# Editing a minibinder against a C_GCAxxG_C_C family protein

The target was a C_GCAxxG_C_C family protein from Chloroflexota.

Target sequence: MGDLQSFKAATVLAGGVARRGETCGALLGALMGLGLASGREKMEDTGQYRQAMEPAQRIAQRFQEEIQARFDTELPGDTTLCRDLQAAIYGRGYDMNNPDDYKAFLEAGGHSDKGCPLVCGIAARVAGEELIE

Starting binder: SAFDEIGYDKDDPDEVEAVRKAERLLDEIAKTKGKPTAEDVRLLLEVLDALEGVPADRAMGFATFFLIELAKARQ

All structures and effects on binding were computed from a model's view of the interface, and none was measured.

## Glu5Gln/Gly34Tyr/Leu51Met

In the binder, Glu5 in helix 1 rested against target Leu4, and loop residue Gly34 had no lasting partner. Leu51 in helix 3 only grazed target Pro117, Gly121 and Ala124. In the predictions, the three edits appeared to be neutral, so the starting design was kept.

Gln5 touched target Met1 as well as Leu4, while neither Tyr34 nor Met51 settled against the target. Their side chains probably added little to the interface.

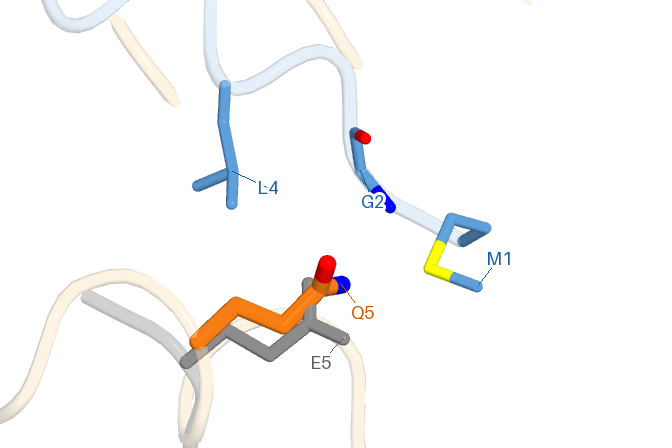
Glu5Gln is shown with the old side chain in gray, the new one in orange, and target Met1, Gly2 and Leu4 in blue. Throughout, dashed lines are the polar contacts of just the one model drawn; only those that persist from model to model count as bonds in the text.

## Ala59Leu/Gln75Val

Ala59 in binder helix 4 lay against target Pro117 and Cys120, and the terminal Gln75 hydrogen-bonded to the backbone of target Leu36. Predicted binding after these edits was tentatively reduced, and both were dropped.

The variant could not be placed reliably on the target. Leucine may have crowded a site suited to alanine, and valine's side chain cannot form a hydrogen bond, but the two effects were not separated.

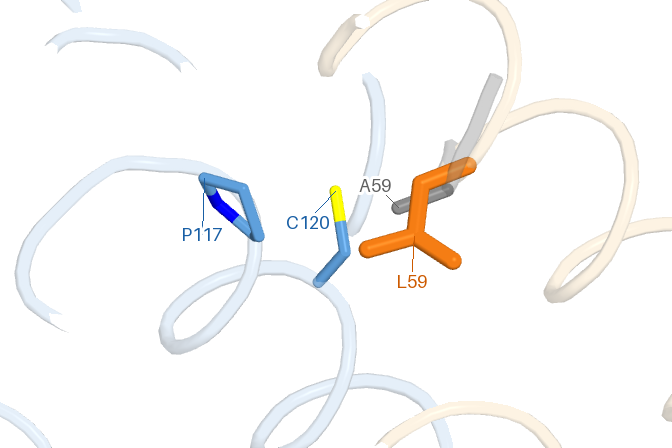
Ala59Leu is shown with target Pro117 and Cys120.

## Ala59Pro/Phe65Lys

Both edits fell in binder helix 4, where Ala59 met target Pro117 and Cys120, and Phe65 met target Gly2 and Phe7. The modelled interaction lost much of its strength against the best design so far, and the variant was discarded.

No dependable binding arrangement emerged. Proline tends to disrupt helices, and lysine put a charge where an aromatic ring had been, so either edit could have been responsible.

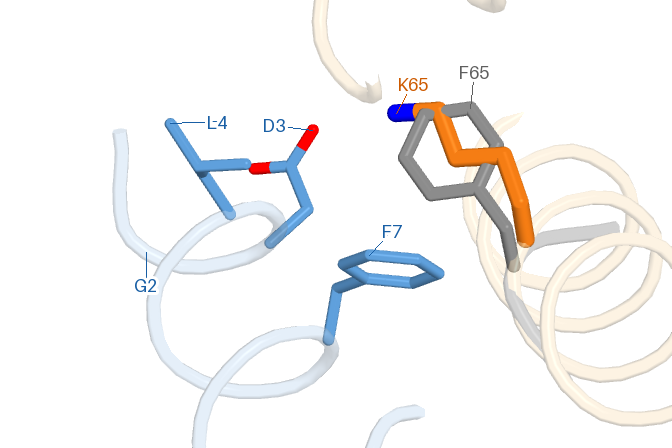
Phe65Lys is shown with target Gly2, Asp3, Leu4 and Phe7.

## Val54Thr

Val54, in the binder loop before helix 4, made only glancing contact with target Pro117. In the model, Val54Thr appeared to compromise binding, so valine stayed.

Thr54 brushed target His111 and Pro117, and binder Met60 lost contact with target Ala26. Exchanging a methyl for a hydroxyl may have shifted the loop, although such faint contacts explain little.

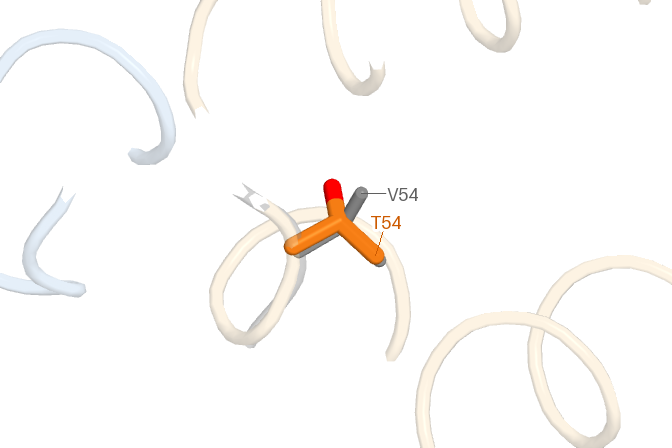
Val54Thr is shown with no target residue near enough to draw.

## Leu70Met

Binder Leu70 in helix 4 sat against target Gly128, Leu131 and Ile132. Computed binding after Leu70Met was provisionally judged weaker, and the edit was not kept.

Met70 had the same partners, but binder Ala56 and Asp57 lost contact with target His111. Branched leucine may have fitted this nonpolar patch better than flexible methionine, though the local contacts did not show why.

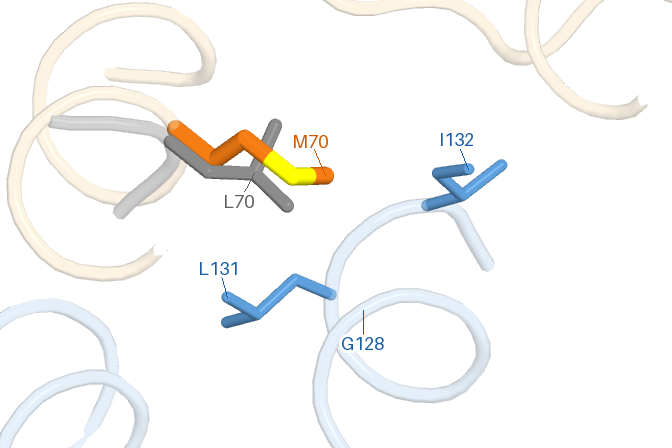
Leu70Met is shown with target Gly128, Leu131 and Ile132.

## Val54Met/Ile68Trp/Arg74Lys

Binder Val54 skimmed target Pro117, and Ile68 in helix 4 contacted target Asp3, Ser6 and Leu36. Binder Arg74 hydrogen-bonded to the backbone of target Leu131 and Glu133 and lay against Leu131 and Ile132. The variant's predicted interaction was weaker than that of the best design so far, which remained unchanged.

Its position on the target was uncertain. Tryptophan may have been too bulky, or lysine unable to reproduce arginine's hydrogen bonds, and Val54Met could also have contributed.

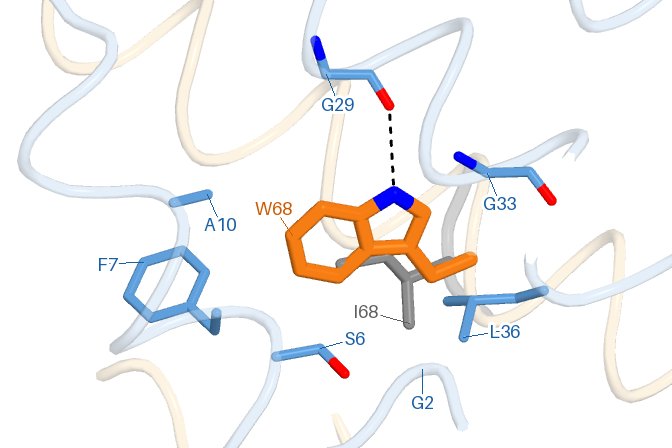
Ile68Trp is shown with target Gly2, Ser6, Phe7, Ala10, Gly29, Gly33 and Leu36.

## Glu52Arg

Glu52 in binder helix 3 formed a salt bridge with target Arg70 and touched target Leu118. According to the prediction, Glu52Arg appeared to boost binding, and this variant became the best design so far.

Arg52 kept the Leu118 contact and reached target Asp113, hydrogen-bonding to its backbone. Binder Leu51 gained contact with target Gly121 and binder Ile68 with target Phe7, while binder Ala56 and Asp57 left target His111. The new interactions apparently outweighed both the lost salt bridge and the nearby positive charge of target Arg70.

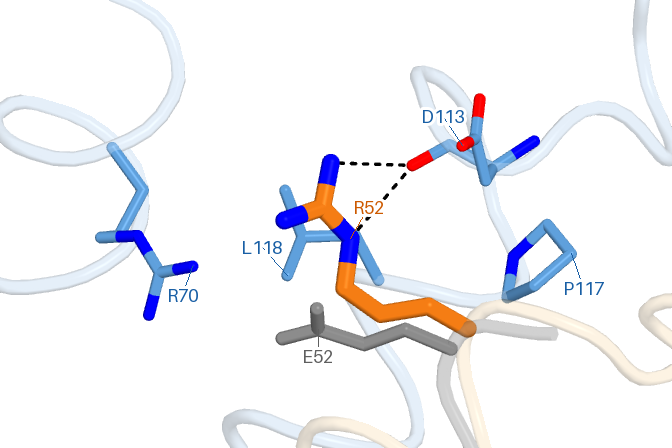
Glu52Arg is shown with target Arg70, Asp113, Pro117 and Leu118.

## Pro36Lys

Pro36, in the loop between binder helices 2 and 3, touched Ile132 and Glu133 at the end of the target chain. Expected binding after Pro36Lys was tentatively improved, and the edit was carried forward alongside Arg52.

Lys36 preserved both contacts and added a salt bridge with target Glu133. Lysine probably suited this site because its hydrocarbon stem could pack while its charged tip paired with the acid.

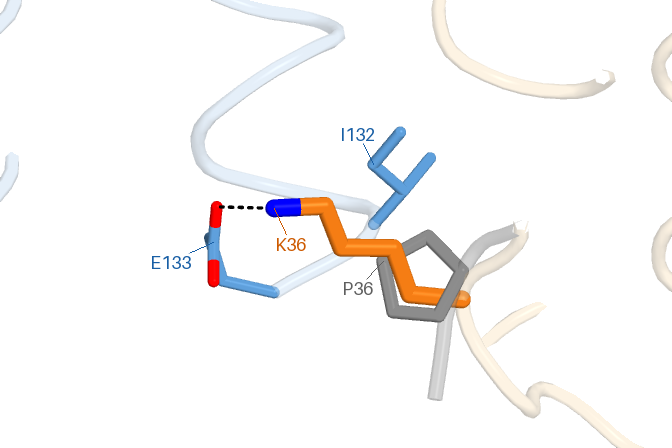
Pro36Lys is shown with target Ile132 and Glu133.

## Leu44Met

Leu44 in binder helix 3 lay over Gly128 and Glu129 on a target helix. With Leu44Met, the computed interaction lost strength against the best design so far, so leucine was retained.

Met44 touched target Arg125 and Gly128 but not Glu129. Binder Leu48 also parted from target Arg70, and binder Leu67 from target Leu131. An unbranched chain may have covered the surface over the glycine less well.

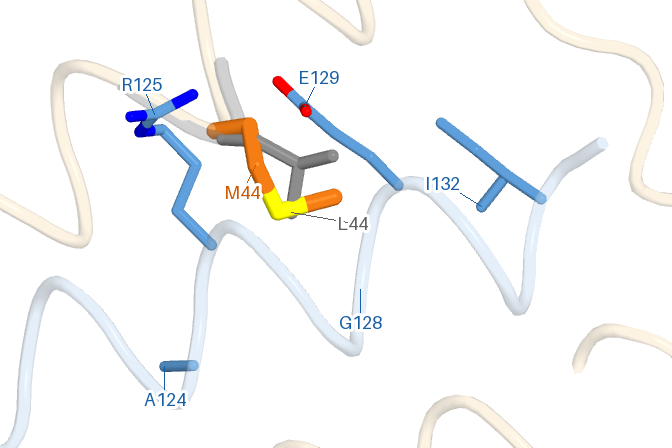
Leu44Met is shown with target Ala124, Arg125, Gly128, Glu129 and Ile132.

## Leu67Phe

Leu67 in binder helix 4 nestled among target Ala30, Ala124, Ala127 and Leu131. In the calculation, Leu67Phe appeared to compromise binding severely, and it was rejected.

The model found no trustworthy placement for this variant. A site lined with alanines brings the target's helical backbones close, and probably left no room for a larger, rigid ring.

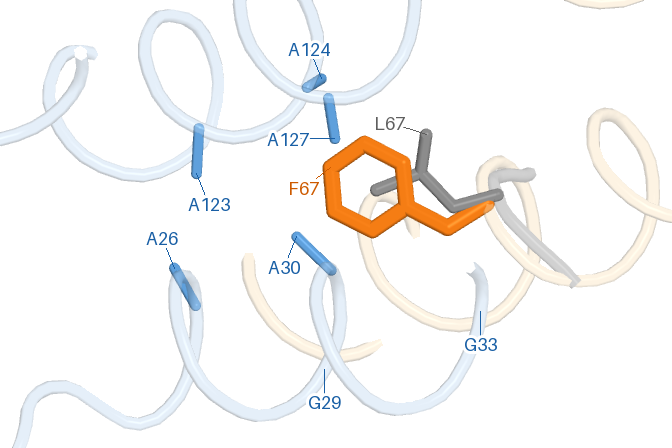
Leu67Phe is shown with target Ala26, Gly29, Ala30, Gly33, Ala123, Ala124 and Ala127.

## Arg52Pro

Binder Arg52 touched target Asp113 and Leu118 and hydrogen-bonded to the Asp113 backbone. Modelled binding after Arg52Pro was tentatively reduced, and arginine stayed.

Pro52 touched both residues but lacked the hydrogen bond. Other contacts shifted: binder Ala56 and Asp57 regained target His111, for example, while binder Leu45 lost target Arg125. The missing bond was a plausible cause, and proline may also have strained helix 3.

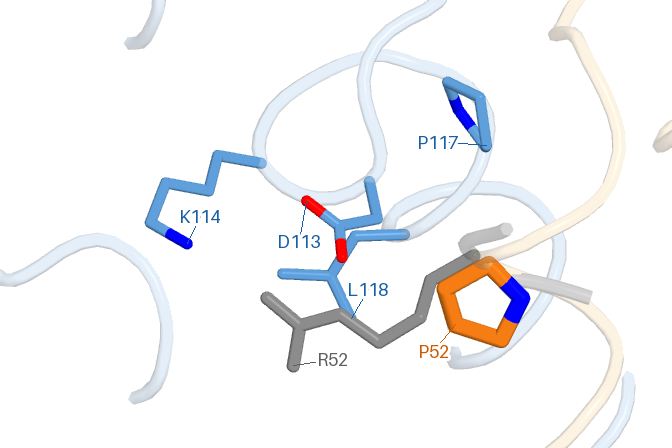
Arg52Pro is shown with target Asp113, Lys114, Pro117 and Leu118.

## Arg52Glu

This edit restored the binder's original glutamate in place of the arginine that reached target Asp113 and Leu118. The predicted interaction fell far below that of the best design so far, and the reversal was dropped.

Glu52 touched only target Leu118, and its earlier salt bridge with target Arg70 did not return. Binder Leu48 and Leu67 lost contacts too. Taken together, the variants at position 52 suggested that engaging target Asp113 mattered: arginine touched it and bonded to it, proline only touched it, and glutamate did neither.

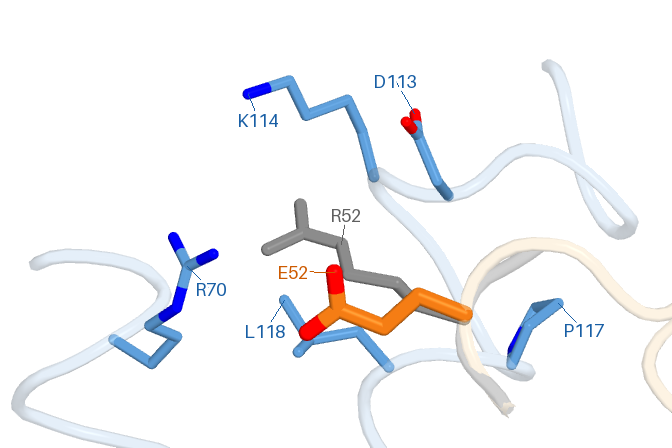
Arg52Glu is shown with target Arg70, Asp113, Lys114, Pro117 and Leu118.

## Glu5Ile/Leu25Phe

Binder Glu5 touched target Leu4 and, in this background, hydrogen-bonded to the backbone of target Gly2. Leu25 in binder helix 2 had no consistent target contact. In the predictions, the pair appeared to boost binding, and both edits were adopted.

Ile5 kept only the Leu4 contact, while Phe25 reached target Ile132. Binder Ala71 gained target Leu36, although binder Arg74 lost its bond to the backbone of target Glu133. The larger ring may have helped by extending nonpolar packing, but neither edit was tested alone.

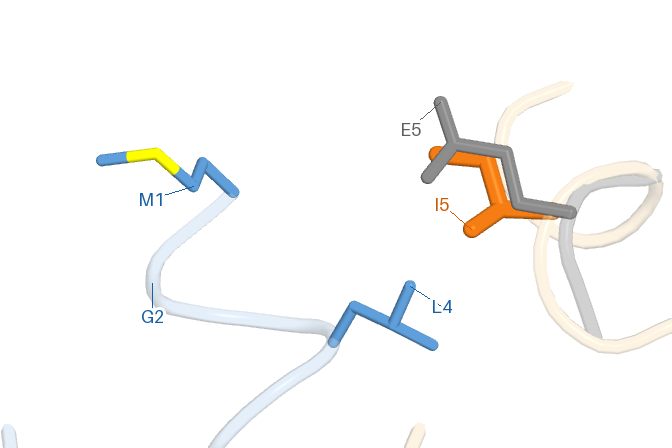
Glu5Ile is shown with target Met1, Gly2 and Leu4.

## Pro55His

Binder Pro55, just before helix 4, leaned on target His111. Computed binding after Pro55His was provisionally lower, so proline remained.

His55 kept that contact and added a hydrogen bond to His111, and binder Ala63 gained target Cys120. These gains did not explain the result. Proline's restraint on the loop may have been worth more than the added bond.

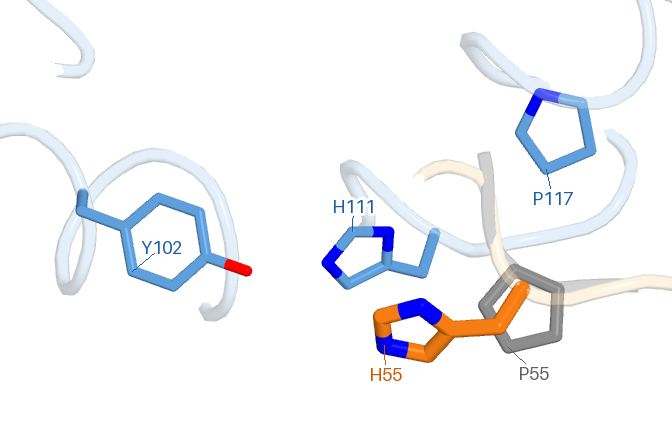
Pro55His is shown with target Tyr102, His111 and Pro117.

## Leu44Ala

This edit shortened binder Leu44, which covered target Gly128 and Glu129. The variant's modelled interaction was far weaker than that of the best design so far, and it was set aside.

Ala44 scarcely reached target Arg125 and lost both of leucine's partners. Together with Leu44Met, this suggested that the site needed nonpolar bulk and preferred leucine's shape.

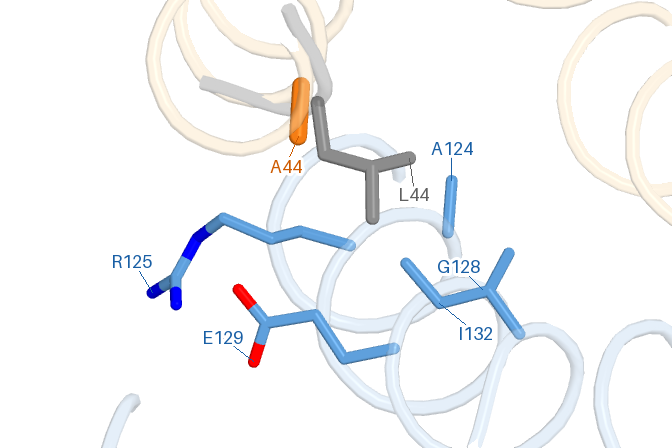
Leu44Ala is shown with target Ala124, Arg125, Gly128, Glu129 and Ile132.

## Ile5Glu/Leu48Gln/Lys72Trp

Binder Ile5 touched target Leu4, and Leu48 in helix 3 contacted target Arg70, Leu118, Gly121, Ile122 and Arg125. Lys72 in binder helix 4 formed a salt bridge with target Asp3. In the model, the combination appeared to strengthen binding, and all three edits were kept.

Glu5 touched target Met1 and Leu4 and recovered its bond to the Gly2 backbone. Gln48 retained leucine's partners except Arg70 and hydrogen-bonded to target Arg125. Trp72 lay against target Asp3, with a hydrogen bond replacing the salt bridge. Each new residue combined packing with a polar interaction, which may explain the gain, though none could be credited individually.

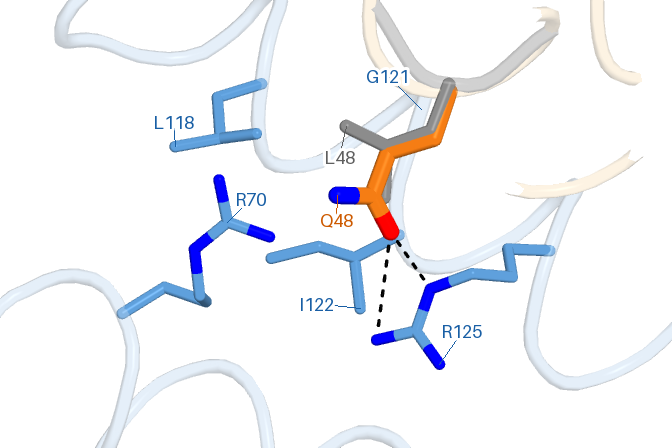
Leu48Gln is shown with target Arg70, Leu118, Gly121, Ile122 and Arg125.

## The best design and what the target favored

The best design overall carried Leu25Phe/Pro36Lys/Leu48Gln/Glu52Arg/Lys72Trp. It was predicted to bind far better than the start, with a confidently modelled interface.

Final binder: SAFDEIGYDKDDPDEVEAVRKAERFLDEIAKTKGKKTAEDVRLLLEVQDALRGVPADRAMGFATFFLIELAWARQ

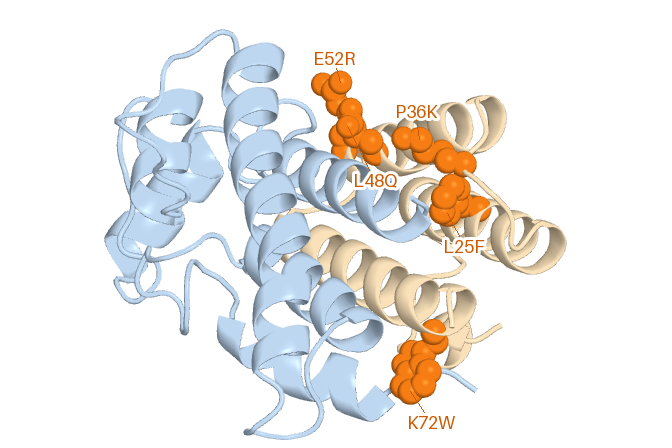
The whole final complex is shown with the target in pale blue, the binder in pale orange, and side chains that differ from the start as orange spheres.

The predictions favored a closely fitted nonpolar core on binder helices 3 and 4. Leucine was preferred at position 67 among the target's alanines, and at 44 and 70 around target Gly128. Binder Ala59, Phe65, Ile68 and Arg74 also carried contacts, although they were only edited in combinations, and the well-surrounded Met60 was never varied.

Around that core, the clearest predicted gains came from long, positive side chains: Arg52 reaching the backbone of target Asp113, and Lys36 pairing with target Glu133. Phe25 beside target Ile132, Gln48 beside target Arg125 and Trp72 beside target Asp3 were favored only as parts of combined edits.

The predictions argued against an aromatic ring at binder position 67, a small side chain at 44, methionine at 44 or 70, and glutamate or proline at 52. They also favored leaving Val54 and Pro55 in the binder loop over the polar replacements tried there.